# Editing a nanobody against a bacterial HPr domain-containing protein

The target was a bacterial HPr domain-containing protein, possibly one domain of a longer chain: MEIRQREMVIANRFGLHGRTSAILVETARKFEAEIKLVKDDMEADCKSILDVMSMACTKGTPVSIKASGPDAEEALAALAGLIAEGFGEQ

The starting binder was a nanobody (VHH): QLQLVESGGGLVQAGGSLRLSCTASGSYRAAGWFRQGPGKEREFVAVISAANGSTYYVDSVKGRFTISRDNAKNTLYLQMNSLKSEDTAVYYCAASNGPNIRPHYWGKGTRVTVSS

Residues are numbered sequentially along each chain, not by an antibody scheme. All structures were computed, and every outcome reflects a predicted score for the interface rather than a measurement.

The site centred on a largely hydrophobic helical patch of the target. There, binder Phe44 lay against Ile49, Phe34 and Ser96 against Leu50, Val47 against Met53, and Ala30 against Met53 and Ser54. On one flank, binder Tyr56 covered target Gly18, Arg19 and Ala22, while the binder's own Ser54 met His17 and Gly18. On the other, binder Pro99 reached the target strand around Glu43. Binder Arg29 and His104 formed hydrogen bonds with the target's Ser54 backbone and Asp51, respectively.

Each trial was compared with the working design, the best found up to that point. Edits were carried forward only where stated.

## Trial 1: N100R

N100R was superior by the score and entered the working design. Asn100, in the binder's third variable loop (CDR3), had only grazed target Glu43. Arginine rested against target Asp41 and Met42, forming both a salt bridge and a backbone hydrogen bond with Asp41. A long, positive side chain probably suited this acidic edge.

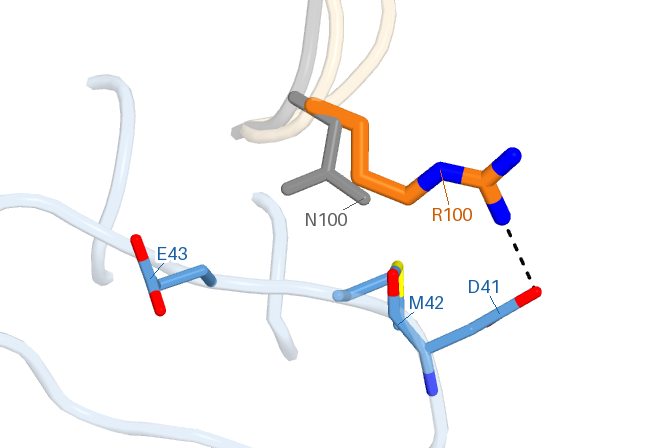
N100R beside target Asp41, Met42 and Glu43, with the old side chain gray, the new one orange and target residues blue. Only one of the repeated predictions is pictured each time, with dashes for its possible hydrogen bonds; the text counts only contacts that most of the models share.

## Trial 2: A95W

A95W was expected to hurt. The alanine had lightly touched target Leu50, whereas tryptophan found no stable partner, and neighbouring binder Ser96 lost its packing on Leu50. The bulky ring may have distorted the base of CDR3.

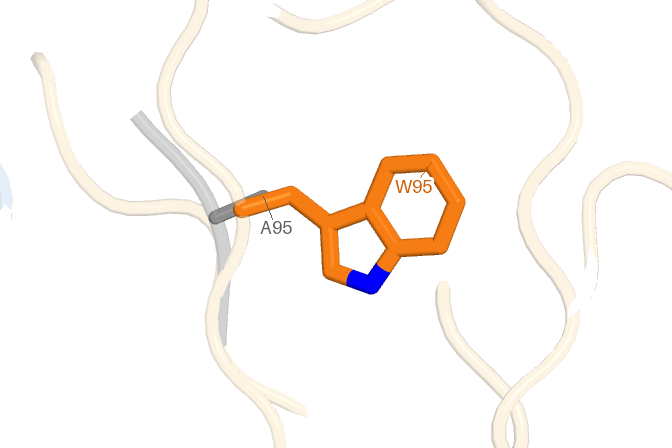
A95W, with no target residue near enough to draw.

## Trial 3: V47Q

By the score, V47Q was far inferior. Binder Val47 had packed against target Met53, and the variant could not be placed on the target with confidence. A longer, polar amide was plausibly a poor match for this hydrophobic spot.

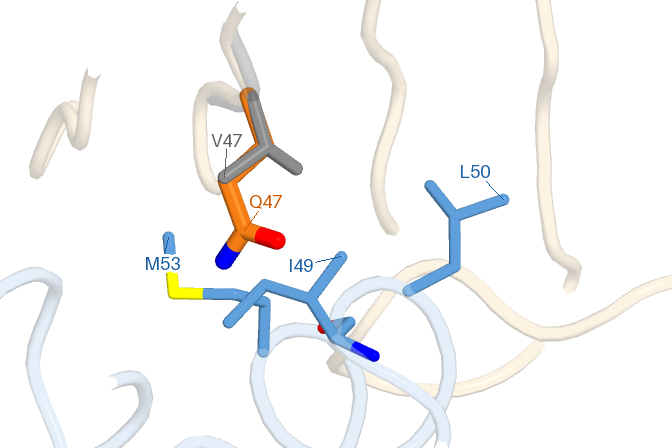
V47Q laid onto the earlier pose, with target Ile49, Leu50 and Met53.

## Trial 4: R29N

R29N scored as inferior to the working design. Asparagine preserved the packing and backbone hydrogen bond with target Ser54 and removed a positive charge near target Lys39. These contacts do not explain the decline, although arginine's reach may have mattered.

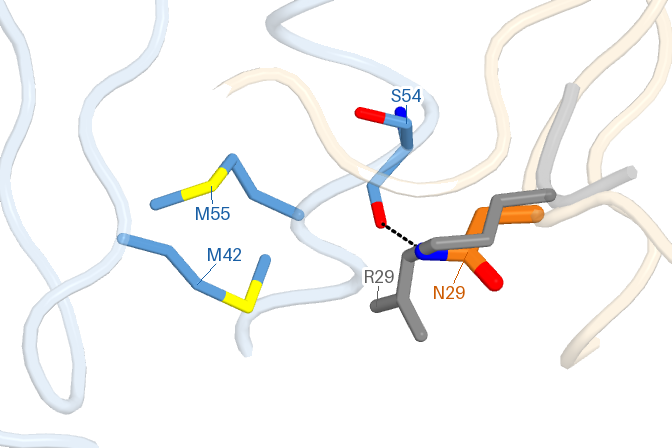
R29N with target Met42, Ser54 and Met55.

## Trial 5: Y56G

The edit Y56G was predicted to hurt. Tyrosine had spread across target Gly18, Arg19 and Ala22, but glycine merely brushed Gly18. Losing that broad aromatic surface apparently outweighed a contact gained between binder Phe34 and target Ile49.

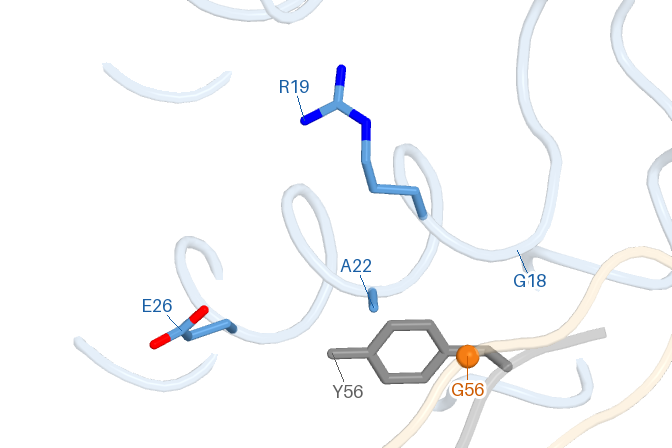
Y56G with target Gly18, Arg19, Ala22 and Glu26.

## Trial 6: A30P

A30P was expected to hurt badly. The binder's alanine had fitted against target Met53 and Ser54, and no reliable binding arrangement emerged with proline. Proline restricts the backbone and lacks an amide hydrogen, either of which could have upset this close fit.

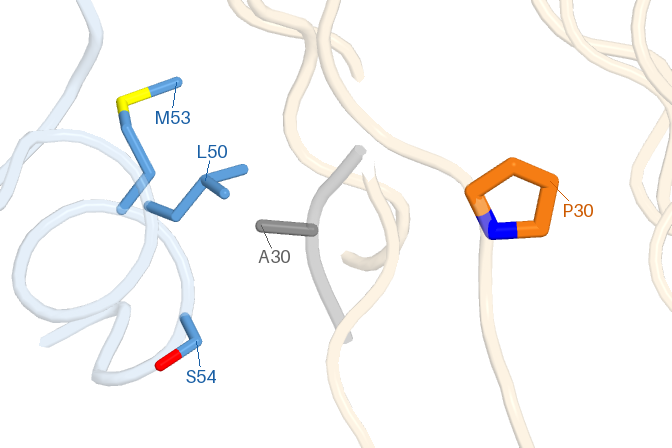
A30P superimposed on the earlier pose, with target Leu50, Met53 and Ser54.

## Trial 7: S49T

S49T came out inferior by the score. Threonine turned a glancing contact with target Met53 into packing, and binder Ser96 gained a hydrogen bond to target Ser54. However, binder Ser54 lost its packing on target His17, so the extra methyl group may have shifted the neighbouring loop.

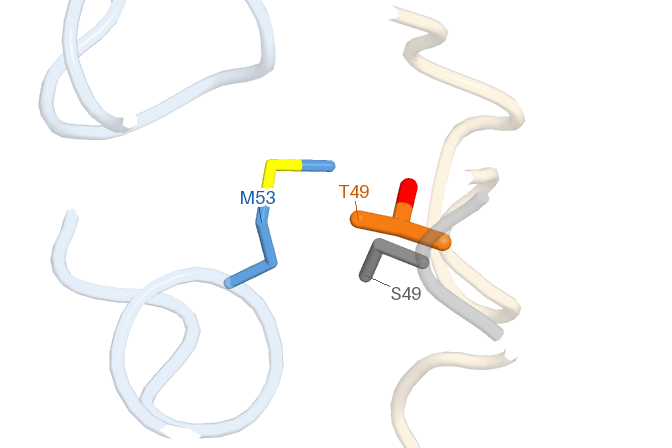
S49T beside target Met53.

## Trial 8: R100K

R100K left the score essentially unchanged, and arginine stayed. Lysine kept the salt bridge to target Asp41 but lost the backbone hydrogen bond and the Met42 contact. Elsewhere, binder Asn52 gained a hydrogen bond to the target's Leu16 backbone. The tie suggests that positive charge and length mattered more than arginine's particular shape.

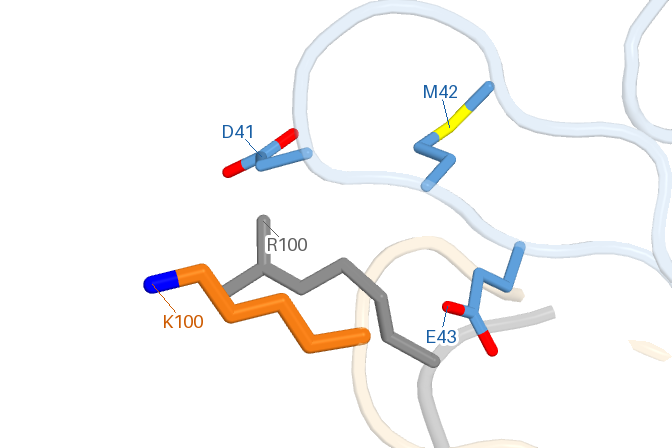
R100K with target Asp41, Met42 and Glu43.

## Trial 9: R102S

R102S was expected to help and was carried forward. Neither residue held a lasting contact with the target. Binder Asn52 gained a hydrogen bond to the backbone of target Leu16, but that bond had also appeared with R100K without a net benefit, so the cause remains uncertain.

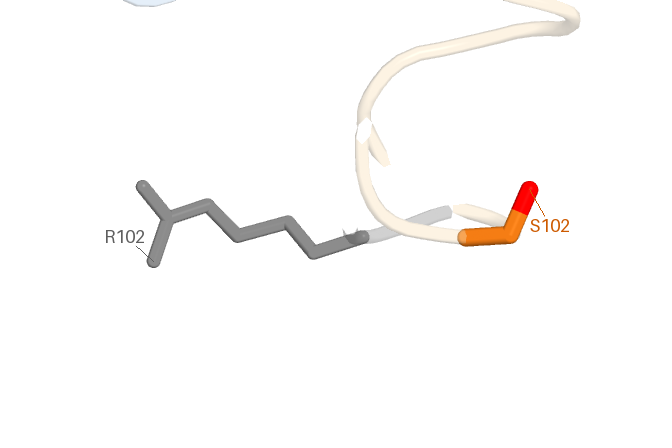
R102S, with no target residue within drawing range.

## Trial 10: I101P

I101P scored about level with the working design and was set aside. Neither isoleucine nor proline engaged the target steadily, consistent with a tolerant loop position.

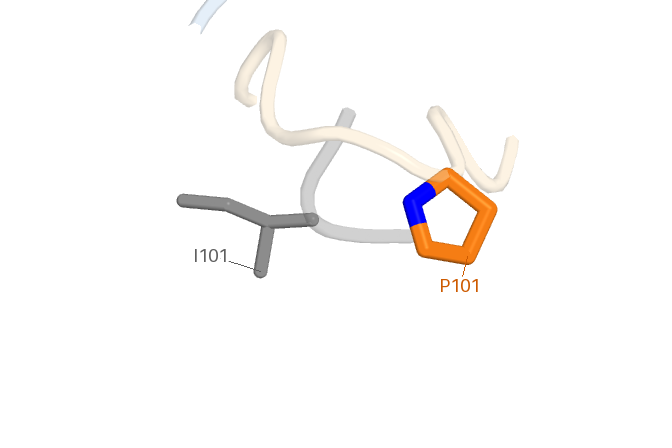
I101P with the old binder laid onto the new pose and no target residue close enough to show.

## Trial 11: P99R

P99R proved superior by the score and joined the working design. Proline had packed against target Glu43, Ala44 and Asp51, while arginine made no consistent contact. New hydrogen bonds appeared nearby, from binder Ser96 to target Asp51, from binder His104 to target Ser48, and between the backbones of binder Gly98 and target Glu43. Removing the rigid proline may have let CDR3 settle more favorably, though no other replacement tested this.

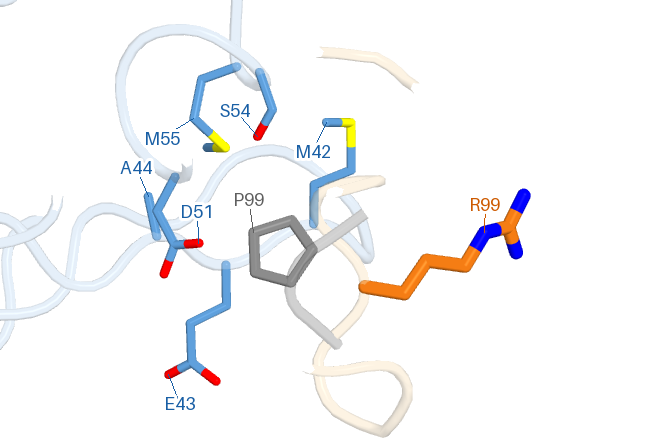
P99R with target Met42, Glu43, Ala44, Asp51, Ser54 and Met55.

## Trial 12: R29N

Repeated on the updated design, R29N was again inferior by the score. Binder Arg29 now also reached target Met42 and the Met55 backbone, whereas asparagine held only target Ser54. Binder Gly98 and Arg100 lost their contacts with target Glu43, and Asn52 its bond to target Leu16. The long side chain may have helped organize the surrounding interface.

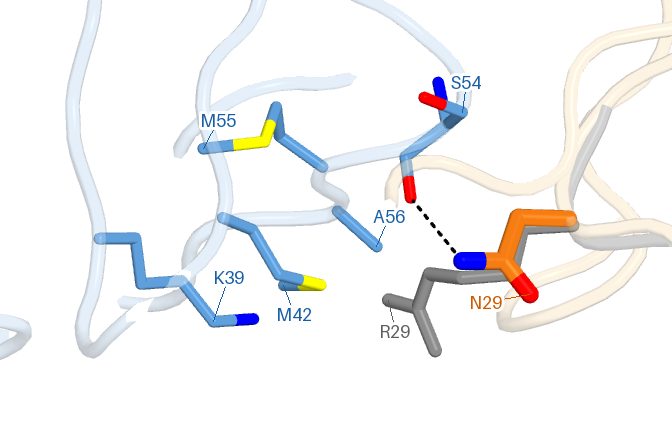
R29N with target Lys39, Met42, Ser54, Met55 and Ala56.

## Trial 13: S54E

The binder edit S54E was expected to hurt. Glutamate still lay against target His17 but lost serine's hydrogen bond to the Gly18 backbone, and the bond from binder Asn52 to target Leu16 also disappeared. A small hydroxyl probably fitted this stretch of backbone better than a longer, charged group.

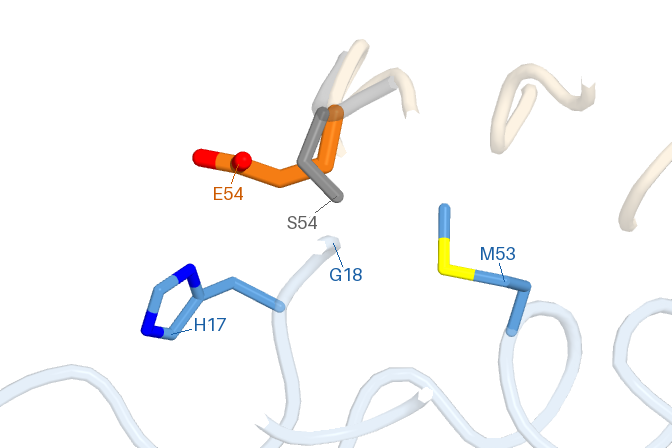
Binder S54E with target His17, Gly18 and Met53.

## Trial 14: I101P

On a second attempt, I101P made no appreciable difference to the score and was not kept. Proline now packed against target Glu43, where isoleucine had lacked a stable contact, but the added contact brought no predicted benefit.

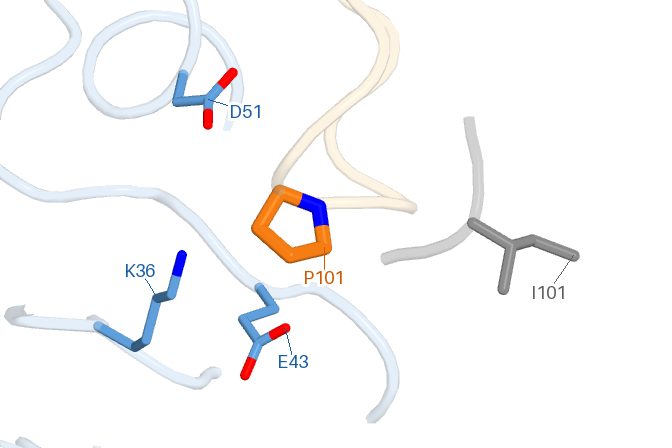
I101P with target Lys36, Glu43 and Asp51, the old binder overlaid on the new pose.

## Trial 15: G98P

G98P was neutral by the score, so glycine remained. The backbone hydrogen bond to target Glu43 vanished, as did the packing of binder Phe34 and Ser96 on target Leu50 and the bond from Ser96 to target Asp51. In apparent compensation, Ser96 bonded to target Ser54, and binder Ile101 settled against target Met42 and Asp51.

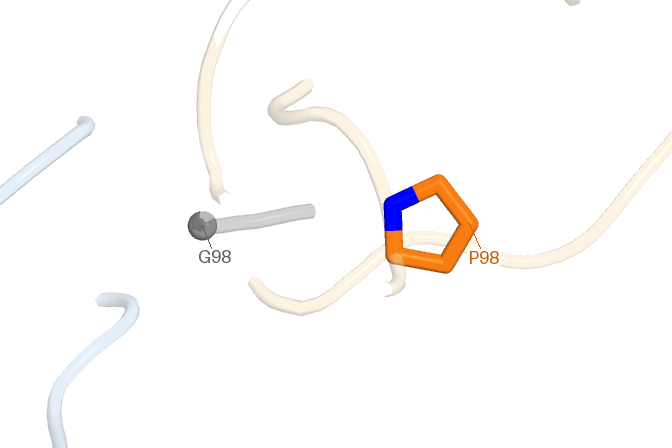
G98P with the old binder placed on the new pose and no target residue near enough to draw.

## Trial 16: G98R

G98R was predicted to hurt. Arginine exchanged the backbone bond with target Glu43 for packing on target Asp51 and Ser54 and a salt bridge to Asp51. Proline had lost the same bond without a net cost, so that loss alone seems an insufficient explanation. Accommodating a large, charged group may have cost more than the salt bridge returned.

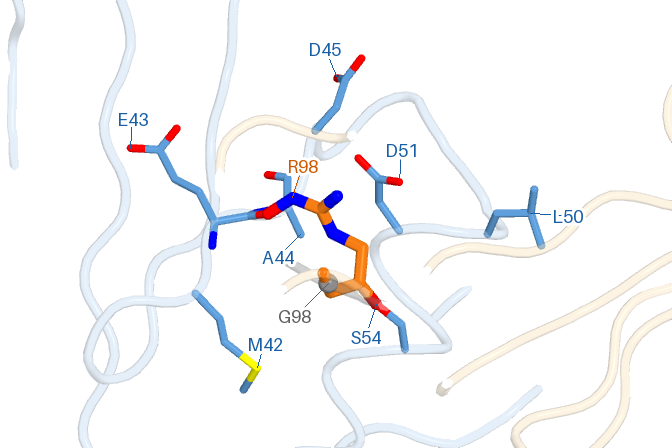
G98R among target residues including Glu43, Asp51 and Ser54.

## Trial 17: A94W

A94W was far inferior by the score. Tryptophan packed on target Leu50, which alanine had scarcely reached, but binder Phe34 lost its own contact there. Hydrogen bonds from binder Ser96 to target Asp51 and from binder His104 to target Ser48 also disappeared. The ring probably crowded an already occupied space.

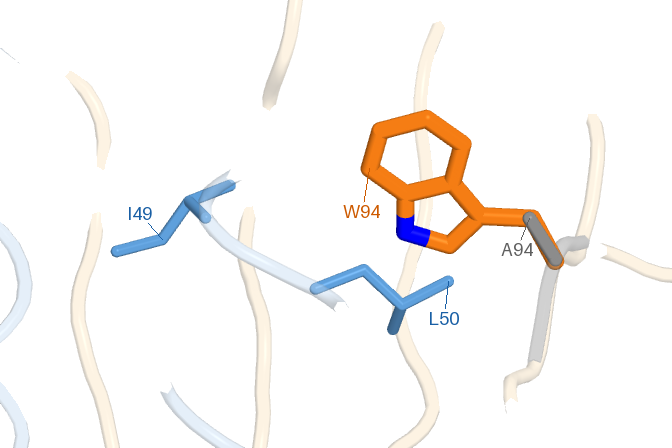
A94W beside target Ile49 and Leu50.

## Trial 18: H104W

The score rated H104W inferior. Tryptophan kept the hydrogen bond to target Asp51 and spread over Ser48, Leu50 and Asp51, but gave up histidine's bond to Ser48. Binder Val47 gained contact with target Leu50 as binder Phe34 lost it. Histidine's compact ring, with two nitrogens for hydrogen bonding, seemed better matched to this polar rim.

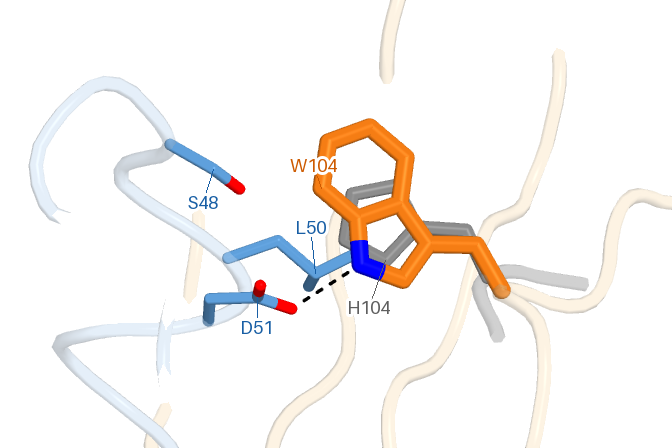
H104W with target Ser48, Leu50 and Asp51.

## Trial 19: R29K

R29K was expected to hurt. Lysine still touched target Ser54 but lost the Met42 contact and the hydrogen bonds to the Ser54 and Met55 backbones. Binder Gly98 also lost its bond to target Glu43. Together with R29N, this suggests that the position needed both arginine's length and its multiple hydrogen-bond donors.

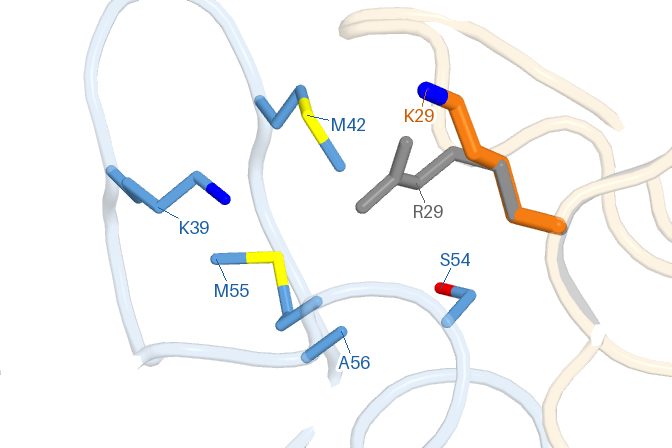
R29K with target Lys39, Met42, Ser54, Met55 and Ala56.

## The final design: P99R+N100R+R102S

The best design carried P99R+N100R+R102S and was far superior to the start by the score: QLQLVESGGGLVQAGGSLRLSCTASGSYRAAGWFRQGPGKEREFVAVISAANGSTYYVDSVKGRFTISRDNAKNTLYLQMNSLKSEDTAVYYCAASNGRRISPHYWGKGTRVTVSS

Its interface was predicted with confidence. Binder Arg100 now lay against target Glu43, close to the like charge of target Lys66, and no longer showed its earlier salt bridge to Asp41.

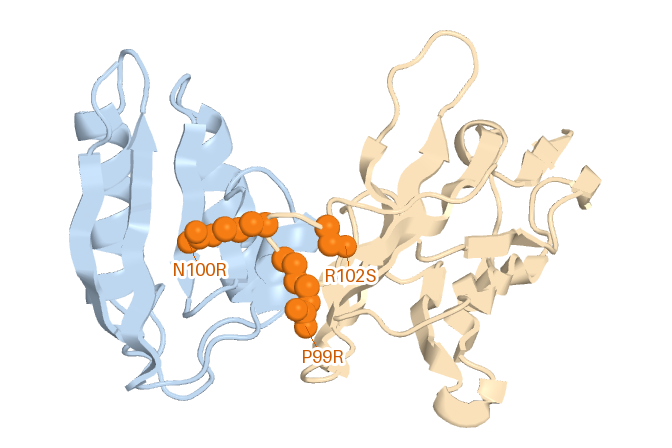
The final complex, with the target pale blue, the binder pale orange and side chains that differ from the start as orange spheres.

## What this target wants from a binder

The predictions favor a snug, nonpolar cover for target Ile49, Leu50 and Met53, supplied by binder Phe34, Phe44, Val47 and the small Ala30. An aromatic residue at binder position 56 extends that cover over target Gly18, Arg19 and Ala22.

Around this core, they favor well-placed hydrogen bonds. Binder position 29 prefers arginine for the target's Ser54 and Met55 backbones, position 54 serine for the Gly18 backbone, and position 104 histidine for Ser48 and Asp51, supported by binder Ser96. In CDR3, the models prefer a long, positive residue at 100, arginine over proline at 99 and serine over arginine at 102, the last two probably acting indirectly.

Edits expected to hurt include tryptophan at binder positions 94, 95 or 104, glutamine at 47, proline at 30, threonine at 49, glutamate at 54, glycine at 56 and arginine at 98. Several of these added contacts while disturbing others, so the predictions favor preserving the fitted core and making adjustments in the CDR3 loop at its edge.